# Substitutions in a minibinder against a Pentatominae globin

The target was a globin domain-containing protein from Pentatominae.

Target sequence: MSCAGTFSPATINLVQKSWSTVKEKAGDDGDRIVSMLVFKNFFDDYPSTIRYFKRFGNDPETIMKHETFIEHAKKNVFNSLDKTIGVLEEPEEIKEIEEWMGKIHRPKRIPREDFMNLGKCIVKSLKQALGDECTKEDEEAWKTVIDGLMSAFAEISSK

Starting binder sequence: SSSSSSSRRSAIIASLLQEAILALDAQKPSMSKKDAKKMVKYFIAAVKKEMEKVAKQGASSSAQLQLNFMLFFLEDMLYELKQEEDKDDDQ

Predicted complex (target, then binder):
Amino acid sequence: MSCAGTFSPATINLVQKSWSTVKEKAGDDGDRIVSMLVFKNFFDDYPSTIRYFKRFGNDPETIMKHETFIEHAKKNVFNSLDKTIGVLEEPEEIKEIEEWMGKIHRPKRIPREDFMNLGKCIVKSLKQALGDECTKEDEEAWKTVIDGLMSAFAEISSK
Amino acid sequence: SSSSSSSRRSAIIASLLQEAILALDAQKPSMSKKDAKKMVKYFIAAVKKEMEKVAKQGASSSAQLQLNFMLFFLEDMLYELKQEEDKDDDQ
Repeated sequence: MSCAGTFSPATINLVQKSWSTVKEKAGDDGDRIVSMLVFKNFFDDYPSTIRYFKRFGNDPETIMKHETFIEHAKKNVFNSLDKTIGVLEEPEEIKEIEEWMGKIHRPKRIPREDFMNLGKCIVKSLKQALGDECTKEDEEAWKTVIDGLMSAFAEISSK
Repeated sequence: SSSSSSSRRSAIIASLLQEAILALDAQKPSMSKKDAKKMVKYFIAAVKKEMEKVAKQGASSSAQLQLNFMLFFLEDMLYELKQEEDKDDDQ
């Protein structure tokens, strides 16, 4: 089901503020640094997901050096996350993102488990990027938002 | 006006993706791998043309994002079709 309009103002503020801190710490190349950290965690923790990127290689090191993969991570994955976090308080924007993201992944036949696993890697990467600045409240807010989004993407993708 | 333009662009992109998905899902017994590759190449060219329009018009980041994702998936589909053809080429 949709997560649009389900997040409290406190949750949204924690996610948006900590996200701003992550981007500031990562700097001008942050889109590459953050997205590649997410994919490193994804392939390390869930190696079966390497199969989705076989045209770039058969192992994470080879895949993650490929320029087309790097551009995907930056332009698609990072930018989707950044856009989504920026509009969390706008239910119609979130519903549009859910619909589009779910549909565009449908041809890959991605099981719900791998959406949720990517979500876990996003939260893990956020914690790694913040280090000691990541509070328990930050982590719980990110889990709430990311789990809601990934669940909505998975549901629409499965139709 | 920019809101209207953004909505129209999003609809075009969604329609292109839906057409590509339906064509590839429906093509199995009645379409050759050669014809499927031709169709995917057509959609890749269409997406790239829309990307040029978006870049020139200063369209929303949402339109650019959708087109970039679509290109990624279409090129993956083309790769898969080329792999199937290469396996069939042993004489």

All structures and outcomes below were predicted by computation, and none was measured in the laboratory.

## Step 1: Phe69Asp

Phe69, on binder helix 3, lay against the target's His72, Asn76, Trp100, Met101, Ile104 and His105. The short version for Phe69Asp: much worse predicted binding. No reliable complex emerged, plausibly because a small, charged side chain suited this largely nonpolar pocket poorly. The starting design remained the parent sequence.

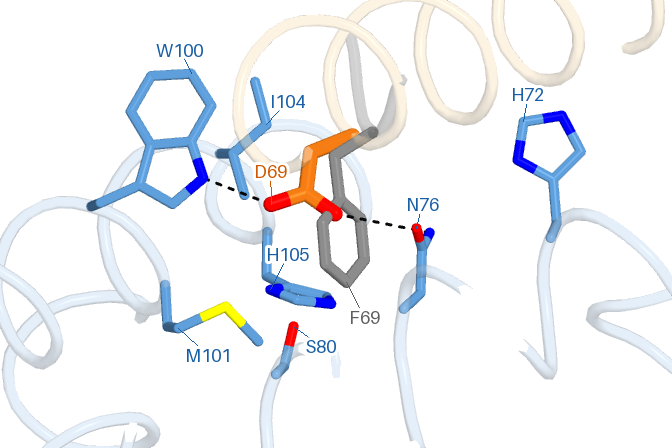
Phe69Asp, with the old side chain gray, the new one orange, and target residues including Trp100 and Ile104 blue. In every panel, a dashed line is a polar contact in that particular model; the text goes by what most predictions agree on, which may be fewer bonds.

## Step 2: Leu17Glu and Gln66Asn

Leu17, on binder helix 1, touched target Ile104, while Gln66, on helix 3, touched target Trp100. In this binder, the pair was predicted to leave binding about the same. Both new residues met Trp100, Asn66 with a hydrogen bond, but binder Phe69 lost Trp100 and Ile104. Gains and losses may have cancelled, and neither substitution was kept.

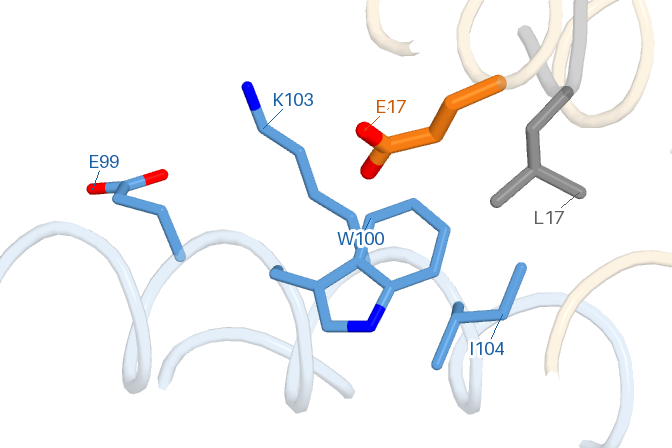
Leu17Glu with target Glu99, Trp100, Lys103 and Ile104.

## Step 3: Asp25His

Asp25, on binder helix 1, formed a salt bridge with target Arg109. Modeling suggested that, upon Asp25His, the binder gained affinity. His25 rested on target Pro107, binder Glu19 paired with target Lys103, and binder Leu22 reached both Lys103 and Pro107. This reseating of helix 1 apparently outweighed losing the old bridge and binder Leu17's contact with target Ile104. The variant became the parent sequence.

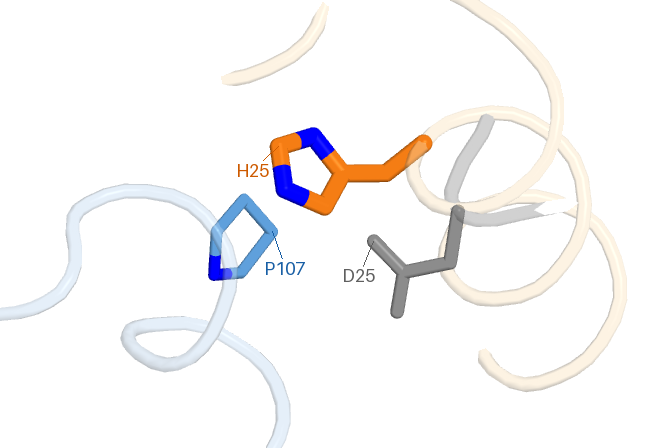
Asp25His near target Pro107, with the old binder superimposed on the new complex.

## Step 4: Phe69Leu and Asp76Glu

On binder helix 3, Phe69 filled its pocket and Asp76 formed salt bridges with target Arg55 and Lys108. After these substitutions, the binder was expected to hold on far more loosely than the parent sequence. Leu69 retained the target's Asn76 and Ile104 but lost His72, Trp100, Met101 and His105, while Glu76 bridged only to Lys108. Either conservative change could have spoiled the fit, and both were dropped.

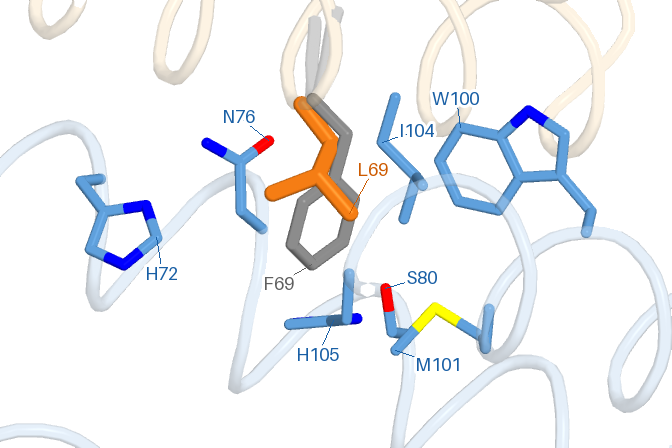
Phe69Leu with target Asn76, Trp100, Ile104 and His105.

## Step 5: Gln66Asp and Tyr79Gln

Binder Gln66 and Tyr79, far apart on helix 3, touched target Trp100 and Arg55, respectively. In short, this pair was predicted to make binding much worse. The binder could not be placed with confidence, so contacts offered no explanation, although both replacements had less surface available for packing. The parent sequence stood.

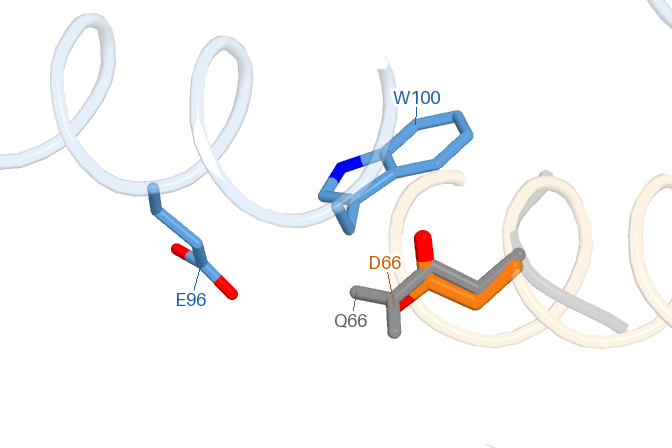
Gln66Asp near target Glu96 and Trp100, with the variant superimposed on the earlier complex.

## Step 6: His25Glu

Binder His25 leaned on target Pro107. Here, His25Glu made no appreciable difference to predicted binding and was not adopted. Glu25 maintained the proline contact. Since glutamate is charged like aspartate, the earlier gain probably owed more to reaching Pro107 than to removing a negative charge.

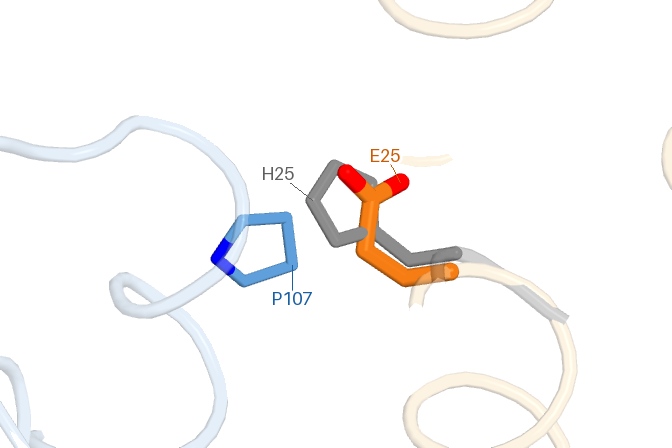
His25Glu beside target Pro107.

## Step 7: Phe72Val and Asp76Thr

Phe72, on binder helix 3, nestled among the target's Phe53, Phe56 and His72, while binder Asp76 bridged to target Arg55 and Lys108. Modeling suggested that the binder lost much of its affinity upon this pair. No dependable arrangement was found. Valine lacks the aromatic ring and threonine the charge, so either loss might have been responsible. Both were discarded.

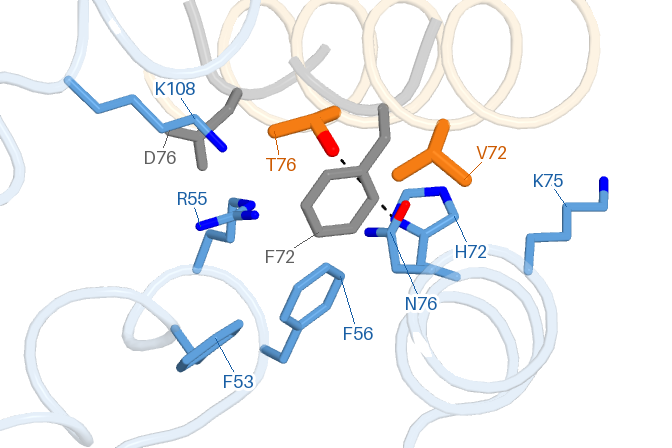
Phe72Val and Asp76Thr with target Phe53, Arg55, Phe56, His72 and Lys108.

## Step 8: Ser61Tyr and Leu65Tyr

On binder helix 3, Ser61 had no steady partner, whereas Leu65 touched the target's Asn79, Ser80, Lys83 and Trp100. With both tyrosines, the binder's modelled hold was looser than that of the parent sequence. Tyr61 only grazed Asn79 and Lys83, and Tyr65 retained just Ser80, perhaps being too bulky for leucine's place. Neither was kept.

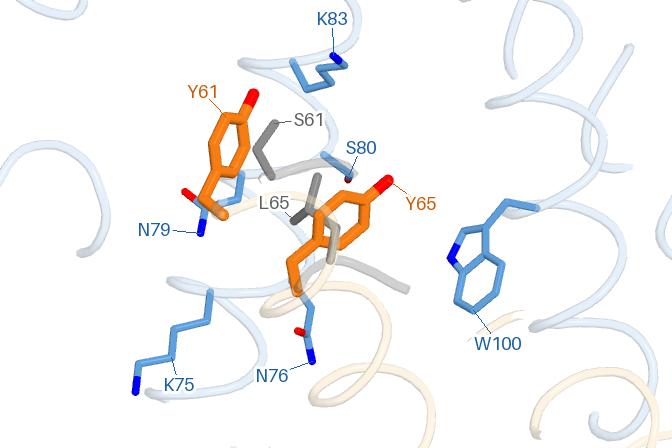
Ser61Tyr and Leu65Tyr with target Asn79, Ser80, Lys83 and Trp100.

## Step 9: Phe69Met and Tyr79Asn

Binder Phe69 occupied the pocket beside target Trp100, and binder Tyr79 lay against target Arg55. The short version for this pair: binding was predicted to be far weaker. No trustworthy complex was obtained. Flexible methionine may have been a poor stand-in for a flat ring, but the loss of tyrosine could also have mattered. The parent sequence was retained.

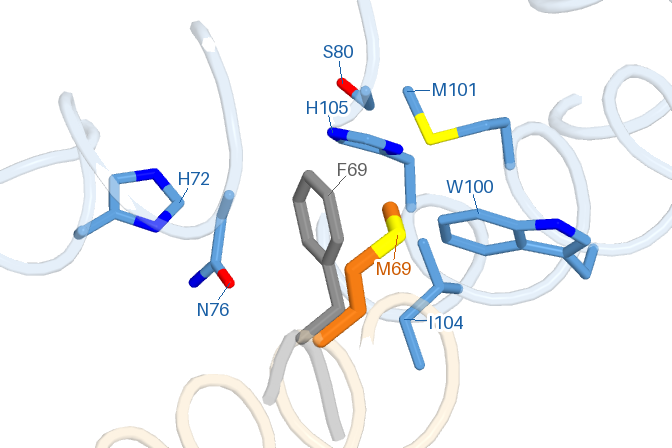
Phe69Met near target Trp100, Met101 and His105, with the variant superimposed on the earlier complex.

## Step 10: Glu19Asp

Glu19, on binder helix 1, formed a salt bridge with target Lys103. In this binder, Glu19Asp left computed binding essentially unaltered. Asp19 made the same bridge, suggesting that this pairing tolerated a shorter side chain. Glutamate stayed.

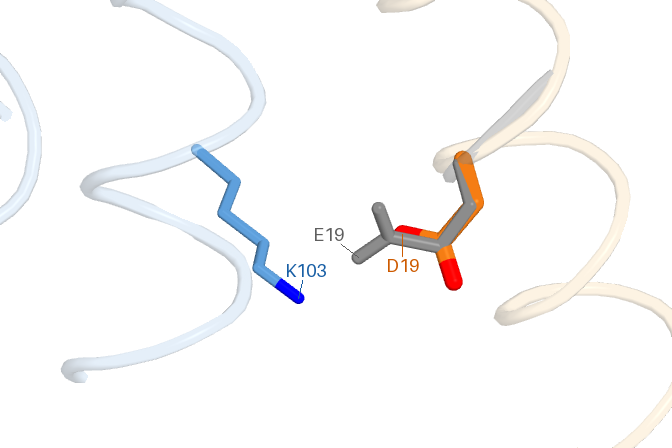
Glu19Asp beside target Lys103.

## Step 11: Gln18Leu and Phe72Tyr

Gln18, on binder helix 1, only brushed the target's Trp100, Lys103 and Ile104. Binder Phe72 contacted the target's Phe53, Phe56 and His72, with a backbone hydrogen bond to Arg55. Modeling suggested that, upon these substitutions, the binder gained affinity.

Leu18 settled onto the residues that glutamine had skimmed, plausibly because its nonpolar side chain suited their hydrocarbon surfaces. Tyr72 lost Phe53 but preserved the other contacts. Neither substitution was tried alone, so the credit could not be assigned. Both entered the parent sequence.

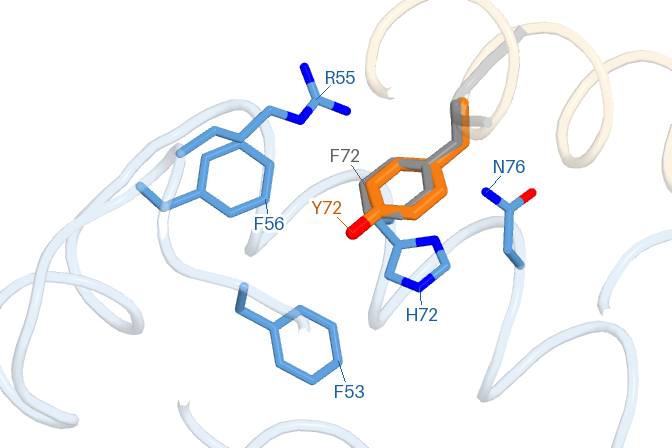
Phe72Tyr with target Phe53, Arg55, Phe56 and His72.

## Step 12: Ala45Ser and Phe69Asp

Ala45, on binder helix 2, made no lasting target contact, while binder Phe69 still filled its pocket. After this pair, the binder was expected to hold on more loosely than the parent sequence. Ser45 found no partner. Asp69 touched target Asn76 and hydrogen-bonded to Trp100 but lost Met101, Ile104 and His105, suggesting that a polar contact could not replace the ring's packing. Both substitutions were dropped.

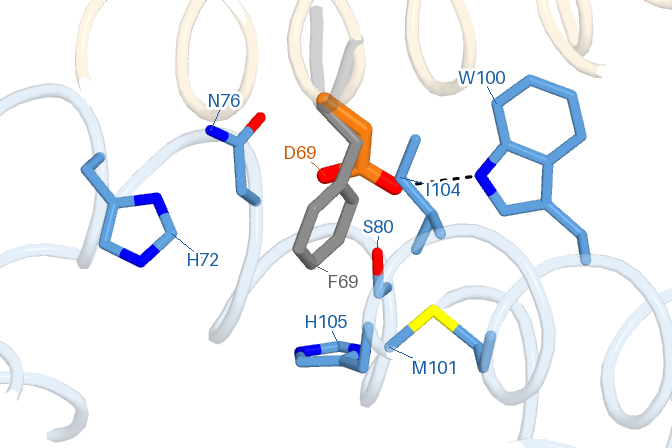
Phe69Asp with target Asn76, Trp100, Met101, Ile104 and His105.

## Step 13: Ala59Asn and Gln66Arg

Ala59, in a binder loop, had no steady partner, and binder Gln66 touched target Trp100. In brief, predicted binding was about the same. Asn59 remained unengaged, while Arg66 kept Trp100 and added a salt bridge to target Glu96. Binder Met70 also gained Trp100, but binder Leu65 and Phe69 lost it, possibly offsetting the additions. The pair was not carried forward.

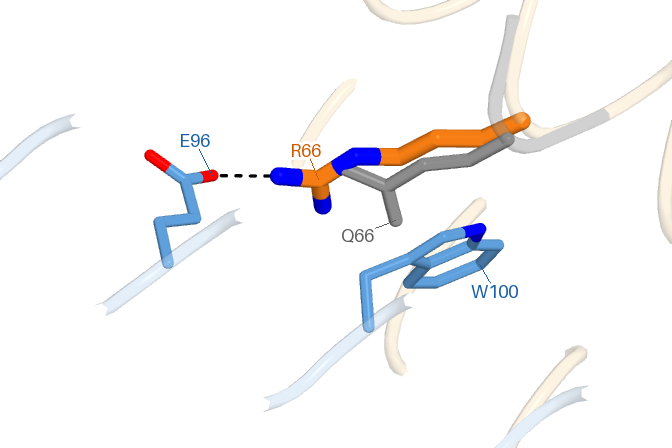
Gln66Arg with target Glu96 and Trp100.

## Step 14: His25Phe and Leu65Tyr

Binder His25 touched target Pro107, and binder Leu65 met target Asn79, Ser80 and Trp100. In this binder, the pair reduced predicted binding. Phe25 spread across target Arg106, Pro107 and Arg109, Tyr65 exchanged target Asn79 for Asn76, and binder Glu80 lost its salt bridge to target Lys108. Tyr65 had again accompanied a decline, which cast suspicion on its bulk without isolating it. The parent sequence stood.

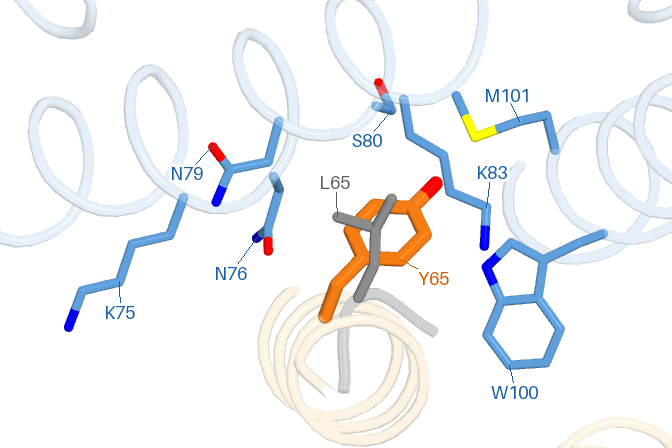
Leu65Tyr with target Asn76, Asn79, Ser80 and Trp100.

## Step 15: Ser62Thr

Ser62, on binder helix 3, made glancing contact with target Glu96 and Trp100. After Ser62Thr, the binder was predicted to hold on about as tightly as the parent sequence. Thr62 skimmed those residues and target Lys83, probably too lightly for an extra methyl group to matter. Serine stayed.

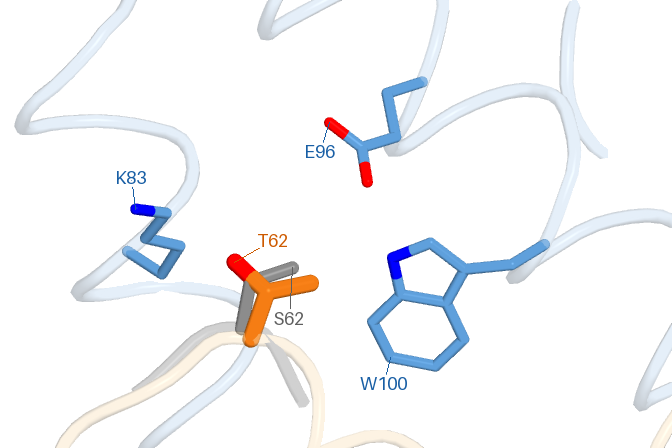
Ser62Thr with target Lys83, Glu96 and Trp100.

## What the predictions favored

The best design combined Asp25His, Gln18Leu and Phe72Tyr. Its interface was confidently modelled, and its predicted binding was far better than that of the starting design.

Final binder sequence: SSSSSSSRRSAIIASLLLEAILALHAQKPSMSKKDAKKMVKYFIAAVKKEMEKVAKQGASSSAQLQLNFMLYFLEDMLYELKQEEDKDDDQ

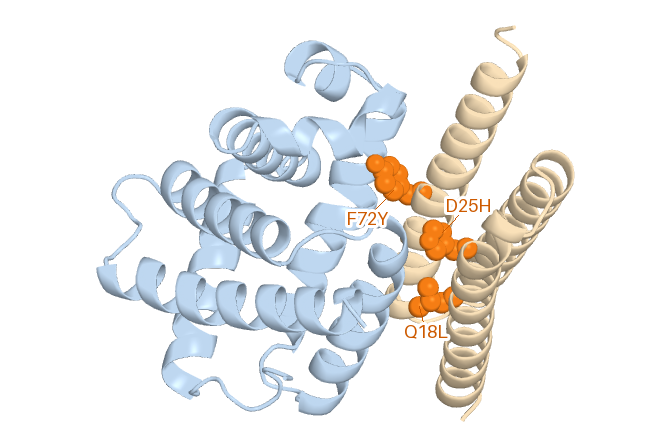
The final complex, with the target pale blue, the binder pale orange and the side chains that differ from the start as orange spheres.

The predictions favored an interface carried by binder helix 3. It placed phenylalanine at 69 against the target's Trp100, Met101, Ile104 and His105, an aromatic ring at 72 against target Phe56 and His72, and aspartate at 76 between target Arg55 and Lys108. Binder Leu65 and Tyr79 flanked this core.

On binder helix 1, the preferred pattern was leucine at 18 against target Trp100 and Ile104, either acidic residue at 19 for target Lys103, and histidine or glutamate at 25 to reach target Pro107.

The models argued against replacing binder Phe69, most directly with aspartate. They also disfavored tyrosine at 65, aspartate at 66, smaller residues at 72 or 79, and changes to Asp76, although that evidence came only from paired substitutions. New polar contacts brought no predicted advantage where the packing around Phe69 was lost in exchange.